Shaping a minibinder against a bacterial cupin

The target is a cupin from Acidobacteriota, possibly one domain of a larger protein. The binding site combines greasy side chains on its strands with neighbouring loops and a scattering of charged residues.

Target sequence: MQNIEFIGTLELGGEISAVENKNARQLFNGVRRQIMEVTLSGEAVLPKHKAAEPITVLCLAGKGVFLAGEELQEEQILETGTLITLEANVPHEVIAKPGLRILVTKFKQDQS

The starting minibinder, 68 residues long: SQPERDIRILRSLKDRIVASLDSGRPDQRLIAELMAQFRQVLDRVRKYPDPAVRDEGGTLGVFAKGAI

A model of the two together, with the target as the first chain:
Amino acid sequence: MQNIEFIGTLELGGEISAVENKNARQLFNGVRRQIMEVTLSGEAVLPKHKAAEPITVLCLAGKGVFLAGEELQEEQILETGTLITLEANVPHEVIAKPGLRILVTKFKQDQS
Amino acid sequence: SQPERDIRILRSLKDRIVASLDSGRPDQRLIAELMAQFRQVLDRVRKYPDPAVRDEGGTLGVFAKGAI
């Protein structure tokens, strides 16, 4: 059983280039965490939604806005290097301005 | 229309995938089957000429994967 899994070396900064204006690529999925790369382009908006798990979001490239709360009243500008955390079940929306590449780690509850 | 029907199918599959993932005993075989069907329909949706259809397909794709 391997203890280290090499996922890859992620590019920081640079242009946002995507065939689809909304894409999610799974980098890792384990018992306790999932890591996704989400790419938004063309002013894309991921509309208000919530997840059952808490997450972290790291902006790898681009610019945008992360909105959170029942009325989306909390705002955080996303730019390369921006790191935020969000509690489970908090509604959120992501707006690319005009493009974003973000790394999302979702923390699963232990299945025991 | 066919694009509208495909979006309804994607939405239904996304809801079933999310519900199965959120259950106390996820059925991994069912989830895999639903994801395969989802990808097949999403591939079709991504090729429609209407950008609003492609945009909604993209949203459903991100959400079905539980990405954010």
């Amino acid at each position: 059983m391997q203890n280290i899994e090499f996922i890859g070396t992620l590019e920081l900064g640079g242009e946002i280039s995507a065939v689809e204006n909304k894409n999610a690529r799974q980098l890792f999925n384990g018992v306790r965490r999932q890591i996704m790369e989400v790419t938004l382009s063309g002013e894309a908006v991921l509309p208000k939604h919530k997840a059952a798990e808490p997450i972290t979001v790291l902006c790898l490239a681009g610019k945008g806005v992360f909105l959170a709360g029942e009325e989306l009243q909390e705002e955080q500008i996303l730019e390369t290097g921006t790191l935020i955390t969000l509690e489970a079940n908090v509604p959120h929306e992501v707006i690319a301005k005009p493009g974003l590449r973000i790394l999302v780690t979702k923390f699963k509850q232990d299945q025991s | 229309s066919q694009p509208e029907r495909d979006i309804r199918i994607l939405r239904s599959l996304k809801d079933r995938i999310v519900a199965s993932l959120d259950s106390g005993r996820p059925d991994q075989r069912l989830i895999a089957e639903l994801m395969a069907q989802f990808r097949q329909v999403l591939d079709r949706v991504r090729k429609y000429p209407d950008p609003a259809v492609r945009d909604e397909g993209g949203t459903l794709g991100v959400f079905a994967k539980g990405a954010i």

The binder meets the site mainly through its third helix and the short tail that follows. Each mutant is built on the baseline, the best design so far, and compared with it. All structures and binding outcomes here are computer predictions, with nothing measured.

The first mutant puts leucine in place of Phe63 and phenylalanine in place of Ala67, and our calculations indicate that it strongly disfavors binding. In the starting binder, Phe63 rests against the target's Pro47 and His49, and Ala67 against its Met36. The mutant has no reliable docked structure, so neither mutation can be singled out.

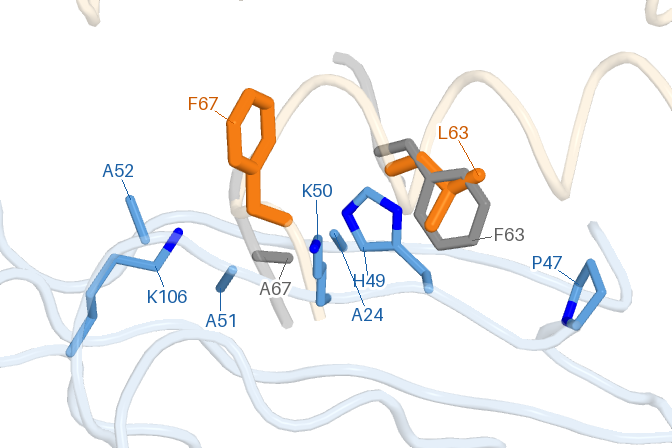
Leu63 and Phe67 overlaid on the baseline pose near target Ala24, Pro47 and His49, with old side chains gray, new ones orange and target residues blue. Only one of the repeated predictions is pictured each time, with dashes for its possible hydrogen bonds; the text counts only contacts that most of the models share.

With methionine in place of Phe63, the binder is predicted to bind about the same. Methionine keeps the contact with the target's His49 but lets go of Pro47, suggesting that a flexible, greasy chain can stand in for the ring here. Phe63 stays.

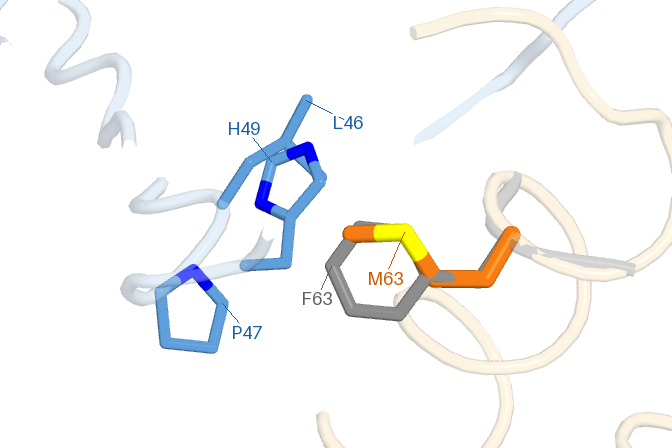
Methionine in place of Phe63, beside target Leu46, Pro47 and His49.

Valine in place of Ile68 comes out far worse in the prediction. The terminal isoleucine lies against the target's Val104 while its backbone hydrogen-bonds to His92. Valine is just one carbon smaller, yet no convincing complex emerges, hinting that this end of the binder needs a close fit.

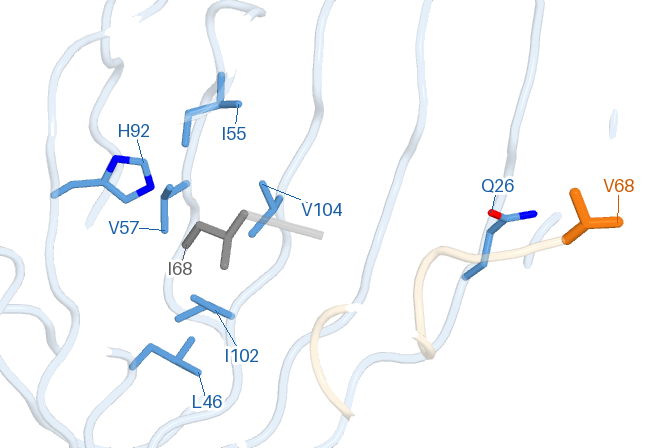
Valine in place of Ile68, overlaid on the baseline pose near target Ile55, His92 and Val104.

For leucine in place of Phe63 with valine in place of Lys65, predicted binding holds steady. Leucine still reaches the target's His49. Valine keeps Lys65's contact with target Met36 but gives up hydrogen bonds to Ala24 and Gln34, which appear dispensable. Neither mutation is kept, though leucine's acceptance here casts suspicion on Phe67 in the first mutant.

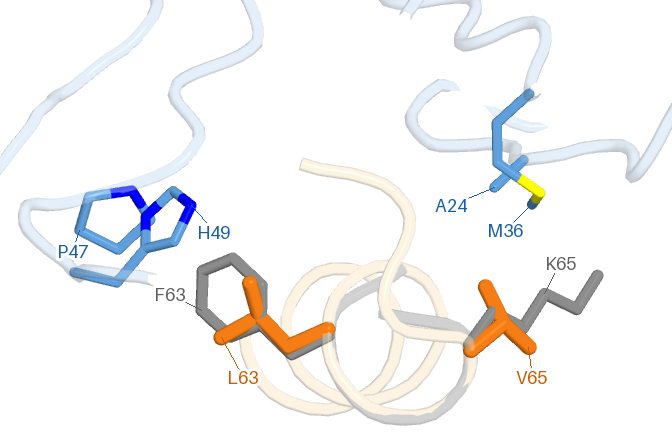
Leu63 and Val65 with target Ala24, Met36, Pro47 and His49.

The model suggests that leucine in place of Gly58 raises affinity. Glycine only grazes the target's Lys22, whereas leucine settles against both Glu20 and Lys22. Those charged residues have hydrocarbon stems that leucine can cover, and it probably steadies the third helix better than glycine too. Leu58 joins the baseline.

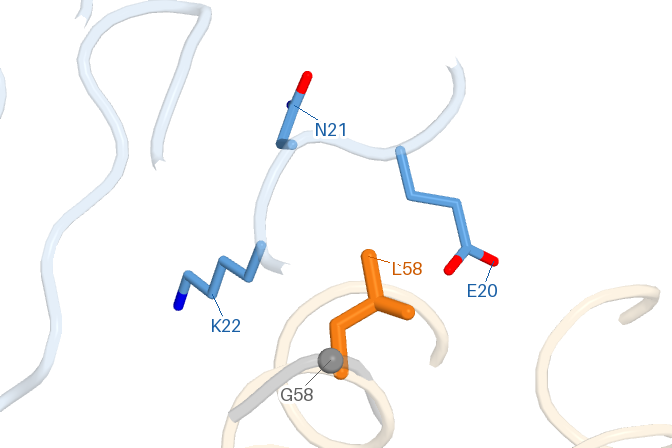
Leucine in place of Gly58, beside target Glu20, Asn21 and Lys22.

Glutamate in place of Arg39 plus isoleucine in place of Val62 should, by the model, make the binder stick more tightly. Position 39, on the second helix, has no lasting target contact either way. Isoleucine meets the same target residues as valine, Lys22, Asn23, Ala24 and Leu46, and may fill the space more fully. The credit cannot be divided, and both mutations carry forward.

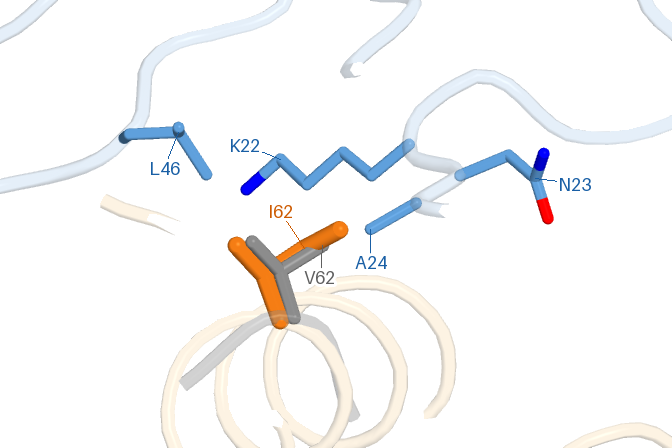
Isoleucine in place of Val62, among target Lys22, Asn23, Ala24 and Leu46.

Our calculations indicate that serine in place of Ala67 with leucine in place of Ile68 disfavors binding. Both tail residues retain their contacts, and serine adds the target's Val104 while leucine adds its Leu46, so the contacts don't explain the loss. The baseline stands.

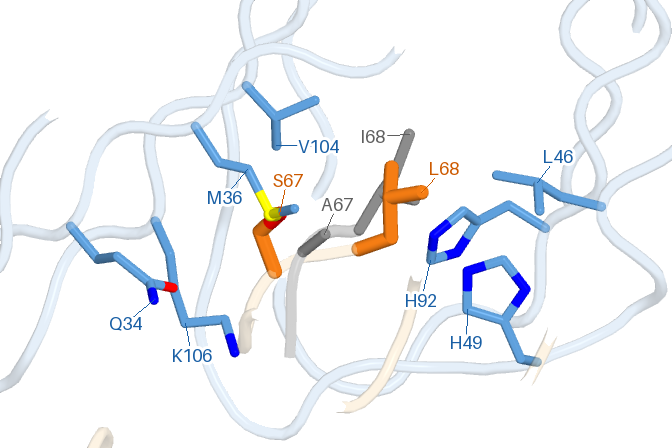
Ser67 and Leu68 with target Met36, Leu46, His92 and Val104.

With proline in place of Thr59 and glutamine in place of Gly66, predicted binding is far worse. Thr59 normally hydrogen-bonds to the target's Lys22 and touches Pro47, while Gly66's backbone bonds to target Lys106. The model cannot place this mutant with confidence. Proline could disrupt the helix, or glutamine could crowd the start of the tail.

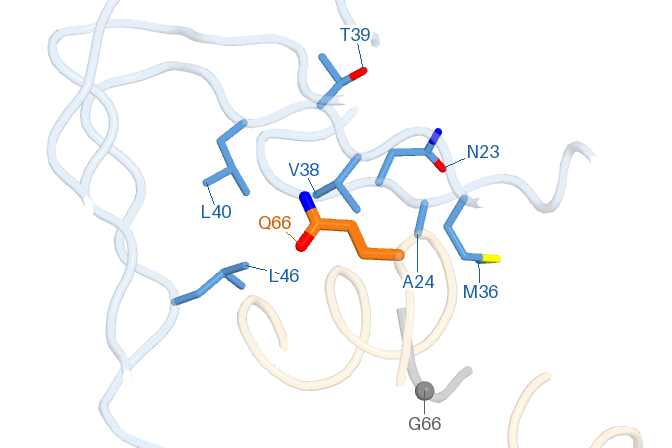
Glutamine in place of Gly66, overlaid on the baseline pose near target Ala24, Met36 and Val38.

Serine in place of Ala32 with tyrosine in place of Phe63 is computed to be roughly equivalent to the baseline. Position 32, on the second helix, stays clear of the target. Tyrosine keeps the target's His49 and trades packing against Pro47 for a hydrogen bond to its backbone, apparently an even exchange. Neither is adopted.

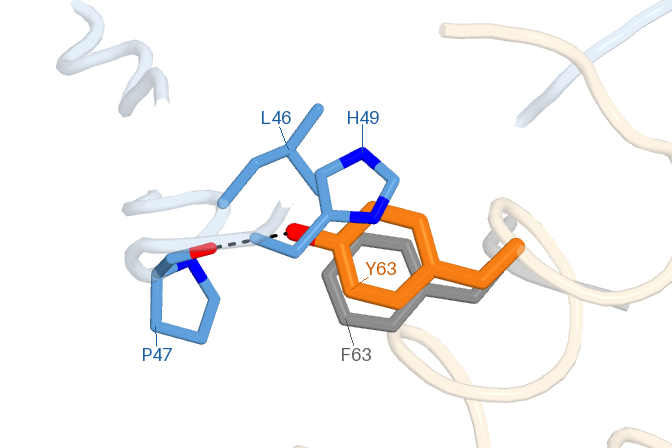
Tyrosine in place of Phe63, beside target Leu46, Pro47 and His49.

For asparagine in place of Gly61, expected binding is essentially unchanged. Although this position is on the third helix, neither residue makes a persistent target contact, which likely explains the indifference. Gly61 remains.

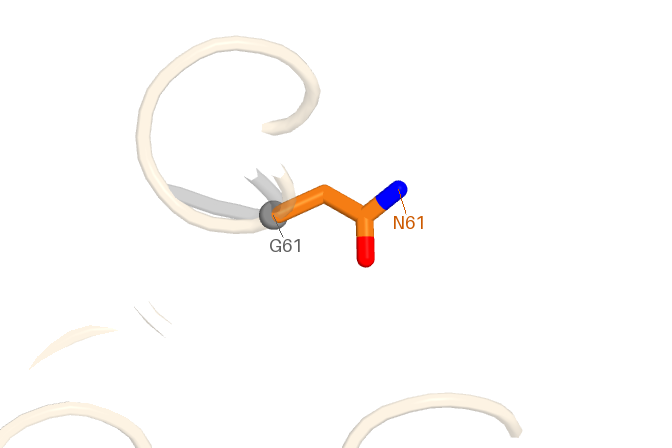
Asparagine in place of Gly61, with no target residue near enough to draw.

The model suggests that glutamate in place of Asp55 with phenylalanine in place of Leu58 lowers affinity. Glutamate preserves the salt bridge to the target's Lys22 and adds a hydrogen bond to Asn21, while phenylalanine covers the same residues as leucine. However, the binder's Ile62 loses touch with target Ala24. The larger pair may nudge the helix out of place, and both are dropped.

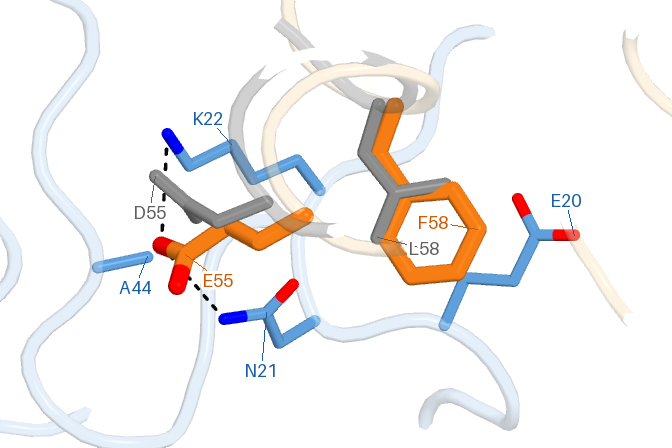
Glu55 and Phe58 with target Glu20, Asn21 and Lys22.

Put simply, lysine in place of Ile68 is predicted to loosen the binder's grip a great deal. The backbone hydrogen bonds to the target's His49 and His92 survive, but the side chain leaves Val104 for Ala51 and the likewise positive Lys106. The binder's Gly66 also loses its bond to Lys106. Lost hydrophobic packing and charge repulsion are plausible causes.

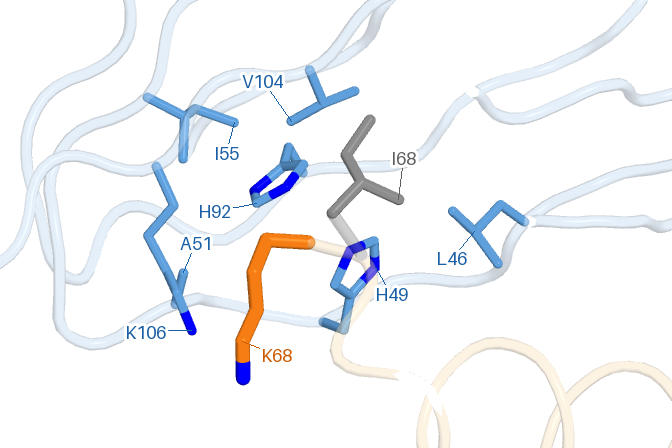
Lysine in place of Ile68, near target Ala51, Val104 and Lys106.

Our calculations indicate that aspartate in place of Ser12, arginine in place of Leu21 and methionine in place of Ile62 together favor binding. The first two sit on the first helix, without stable target contacts. Methionine keeps isoleucine's partners, while the binder's Phe63 gains target Leu46 and its Ile68 gains target Ile55. The tail gives up packing on the target's Met36 and a hydrogen bond to His49. The binder seems to reseat itself, though no single mutation can claim the gain. All three enter the baseline.

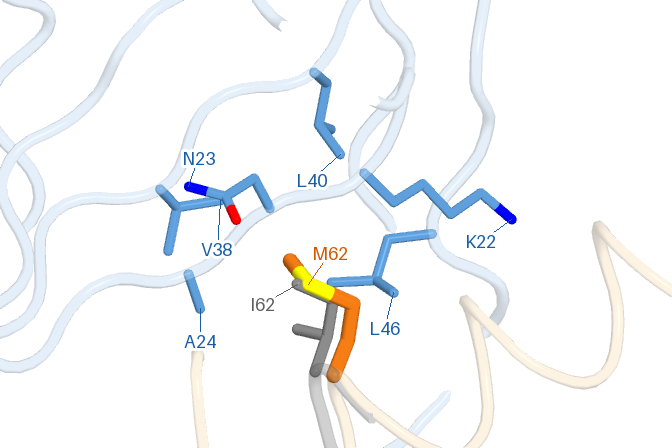
Methionine in place of Ile62, near target Lys22, Ala24, Val38 and Leu46.

With glutamine in place of Thr59, the binder is expected to bind worse. Glutamine retains the hydrogen bond to the target's Lys22 and the contact with Pro47, but the newly gained contacts with Leu46 and Ile55 disappear. Compact threonine may let the helix sit better, so it stays.

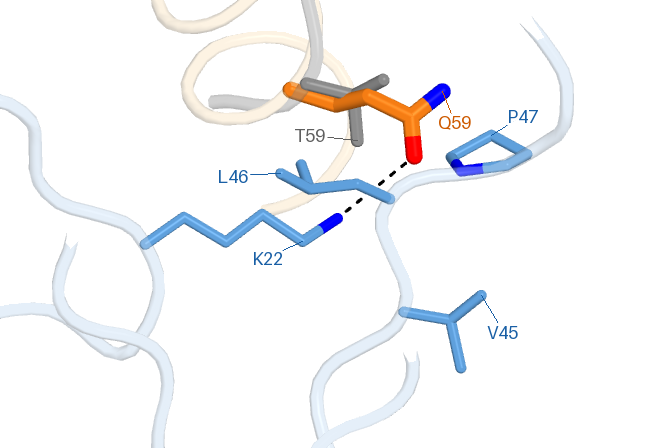
Glutamine in place of Thr59, beside target Lys22, Leu46 and Pro47.

Tryptophan in place of Ala67 comes out far worse in the calculations. Alanine now only skims the target's strands. Tryptophan presses against target Ala24 and Met36, but the binder's Arg46 and Leu58 both lose target Glu20, breaking a salt bridge. The bulky ring appears to lever the binder away from contacts elsewhere.

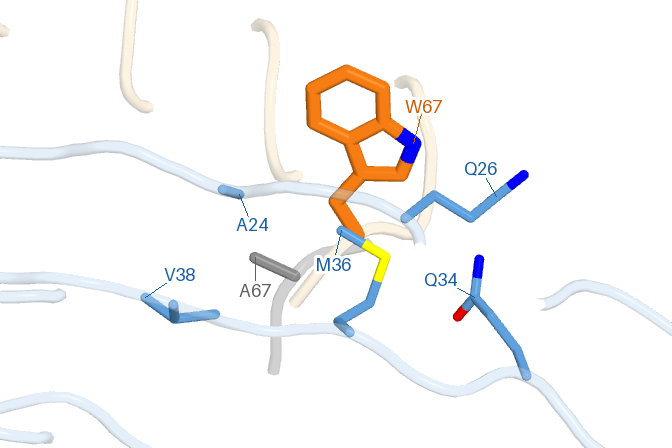
Tryptophan in place of Ala67, near target Ala24, Gln34 and Met36.

For isoleucine in place of Met62, tyrosine in place of Ala67 and asparagine in place of Ile68, predicted binding deteriorates sharply. Isoleucine loses the target's Asn23, and tyrosine finds little to hold. Asparagine abandons target Ile55, Val104 and His92 for His49. Since Ile62 served in an earlier baseline, the tail mutations are the likelier culprits.

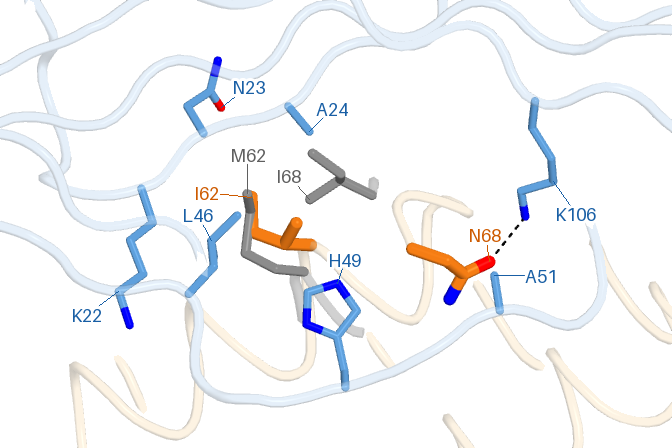
Ile62 and Asn68 with target Lys22, Ala24, Leu46 and His49.

The model suggests that leucine in place of Asp22 with serine in place of Ala67 reduces affinity. On the first helix, leucine removes a like-charge encounter with the target's Glu53 and touches Ala52, which sounds helpful. Serine, like alanine, only brushes the target. The contacts offer no clear reason, although both mutants carrying Ser67 fall short.

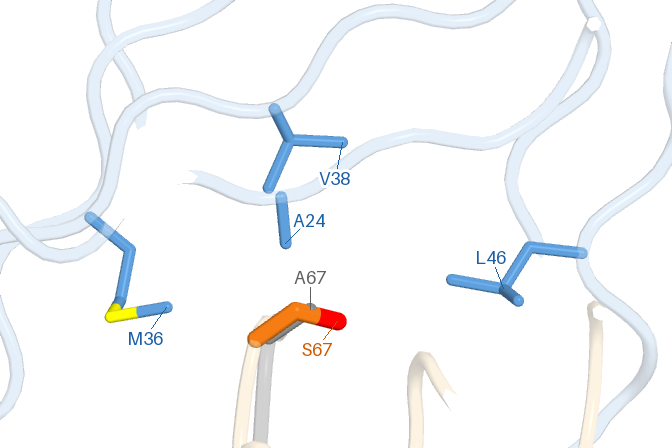
Serine in place of Ala67, near target Ala24, Met36 and Val38.

Glutamate in place of Phe63, valine in place of Ala64 and leucine in place of Ile68 are predicted to make the binder stick much less tightly. Glutamate forfeits the ring's contacts with the target's Leu46, Pro47 and His49, and position 64 stays out of contact. Leucine keeps target Val104 but shifts from Ile55 and His92 toward Leu46, Val94 and His49. Uncovering the patch beneath Phe63 probably hurts, though the effects cannot be separated.

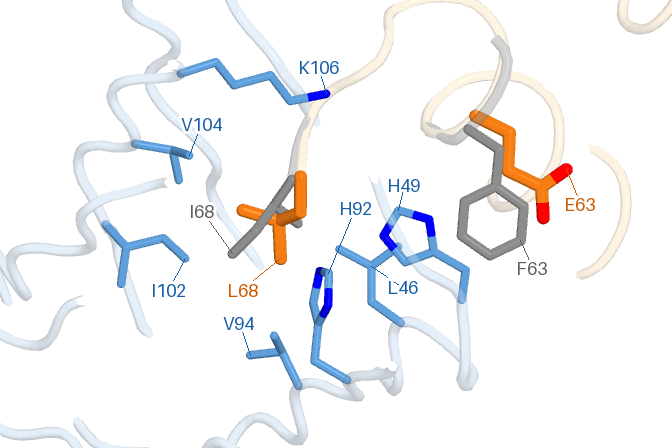
Glu63 and Leu68 with target Leu46, His49, Val94 and Val104.

Our calculations indicate that tyrosine in place of Phe63, this time alone, disfavors binding. It again bonds to the backbone of the target's Pro47 and touches His49. But phenylalanine in this baseline also reaches target Leu46, so the once even exchange may now cost more.

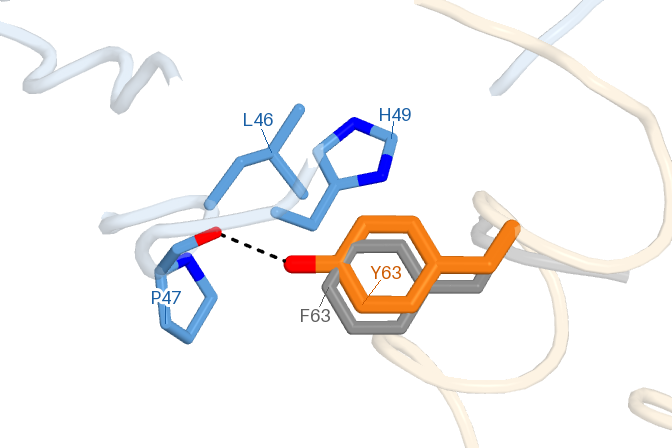
Tyrosine in place of Phe63, near target Leu46, Pro47 and His49.

The best design therefore carries Asp12, Arg21, Glu39, Leu58 and Met62. It has a confidently modelled interface and is predicted to bind far better than the starting binder.

Final sequence: SQPERDIRILRDLKDRIVASRDSGRPDQRLIAELMAQFEQVLDRVRKYPDPAVRDEGLTLGMFAKGAI

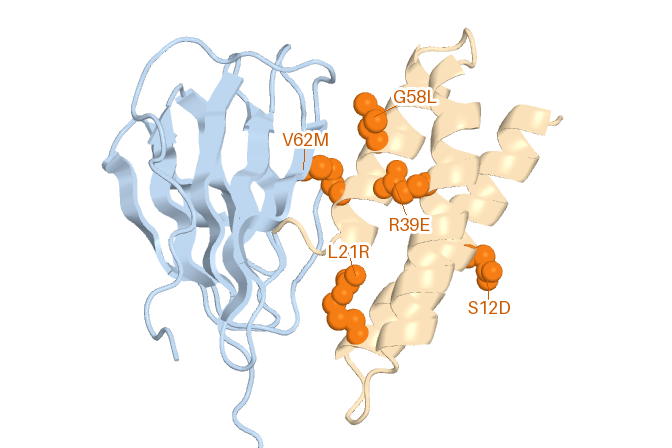
The final complex, with the target pale blue, the binder pale orange and side chains that differ from the start as orange spheres.

Against this cupin, the predictions favor a snug, largely hydrophobic third helix. Leucine at binder position 58 covers the target's Glu20 and Lys22, methionine at 62 lies between Ala24 and Leu46, and phenylalanine at 63 spans Leu46, Pro47 and His49. Around them, the binder's Arg46 pairs with target Glu20, while Asp55 and a compact Thr59 hold target Lys22. Positions 61 and 65 appear more forgiving.

In the tail, the predictions favor keeping Gly66, a small alanine at 67 and isoleucine at 68, seated against the target's Ile55 and Val104. They argue against aromatic bulk at 67, a shorter or positively charged side chain at 68, and larger replacements that gain a local contact while unseating the rest of the interface.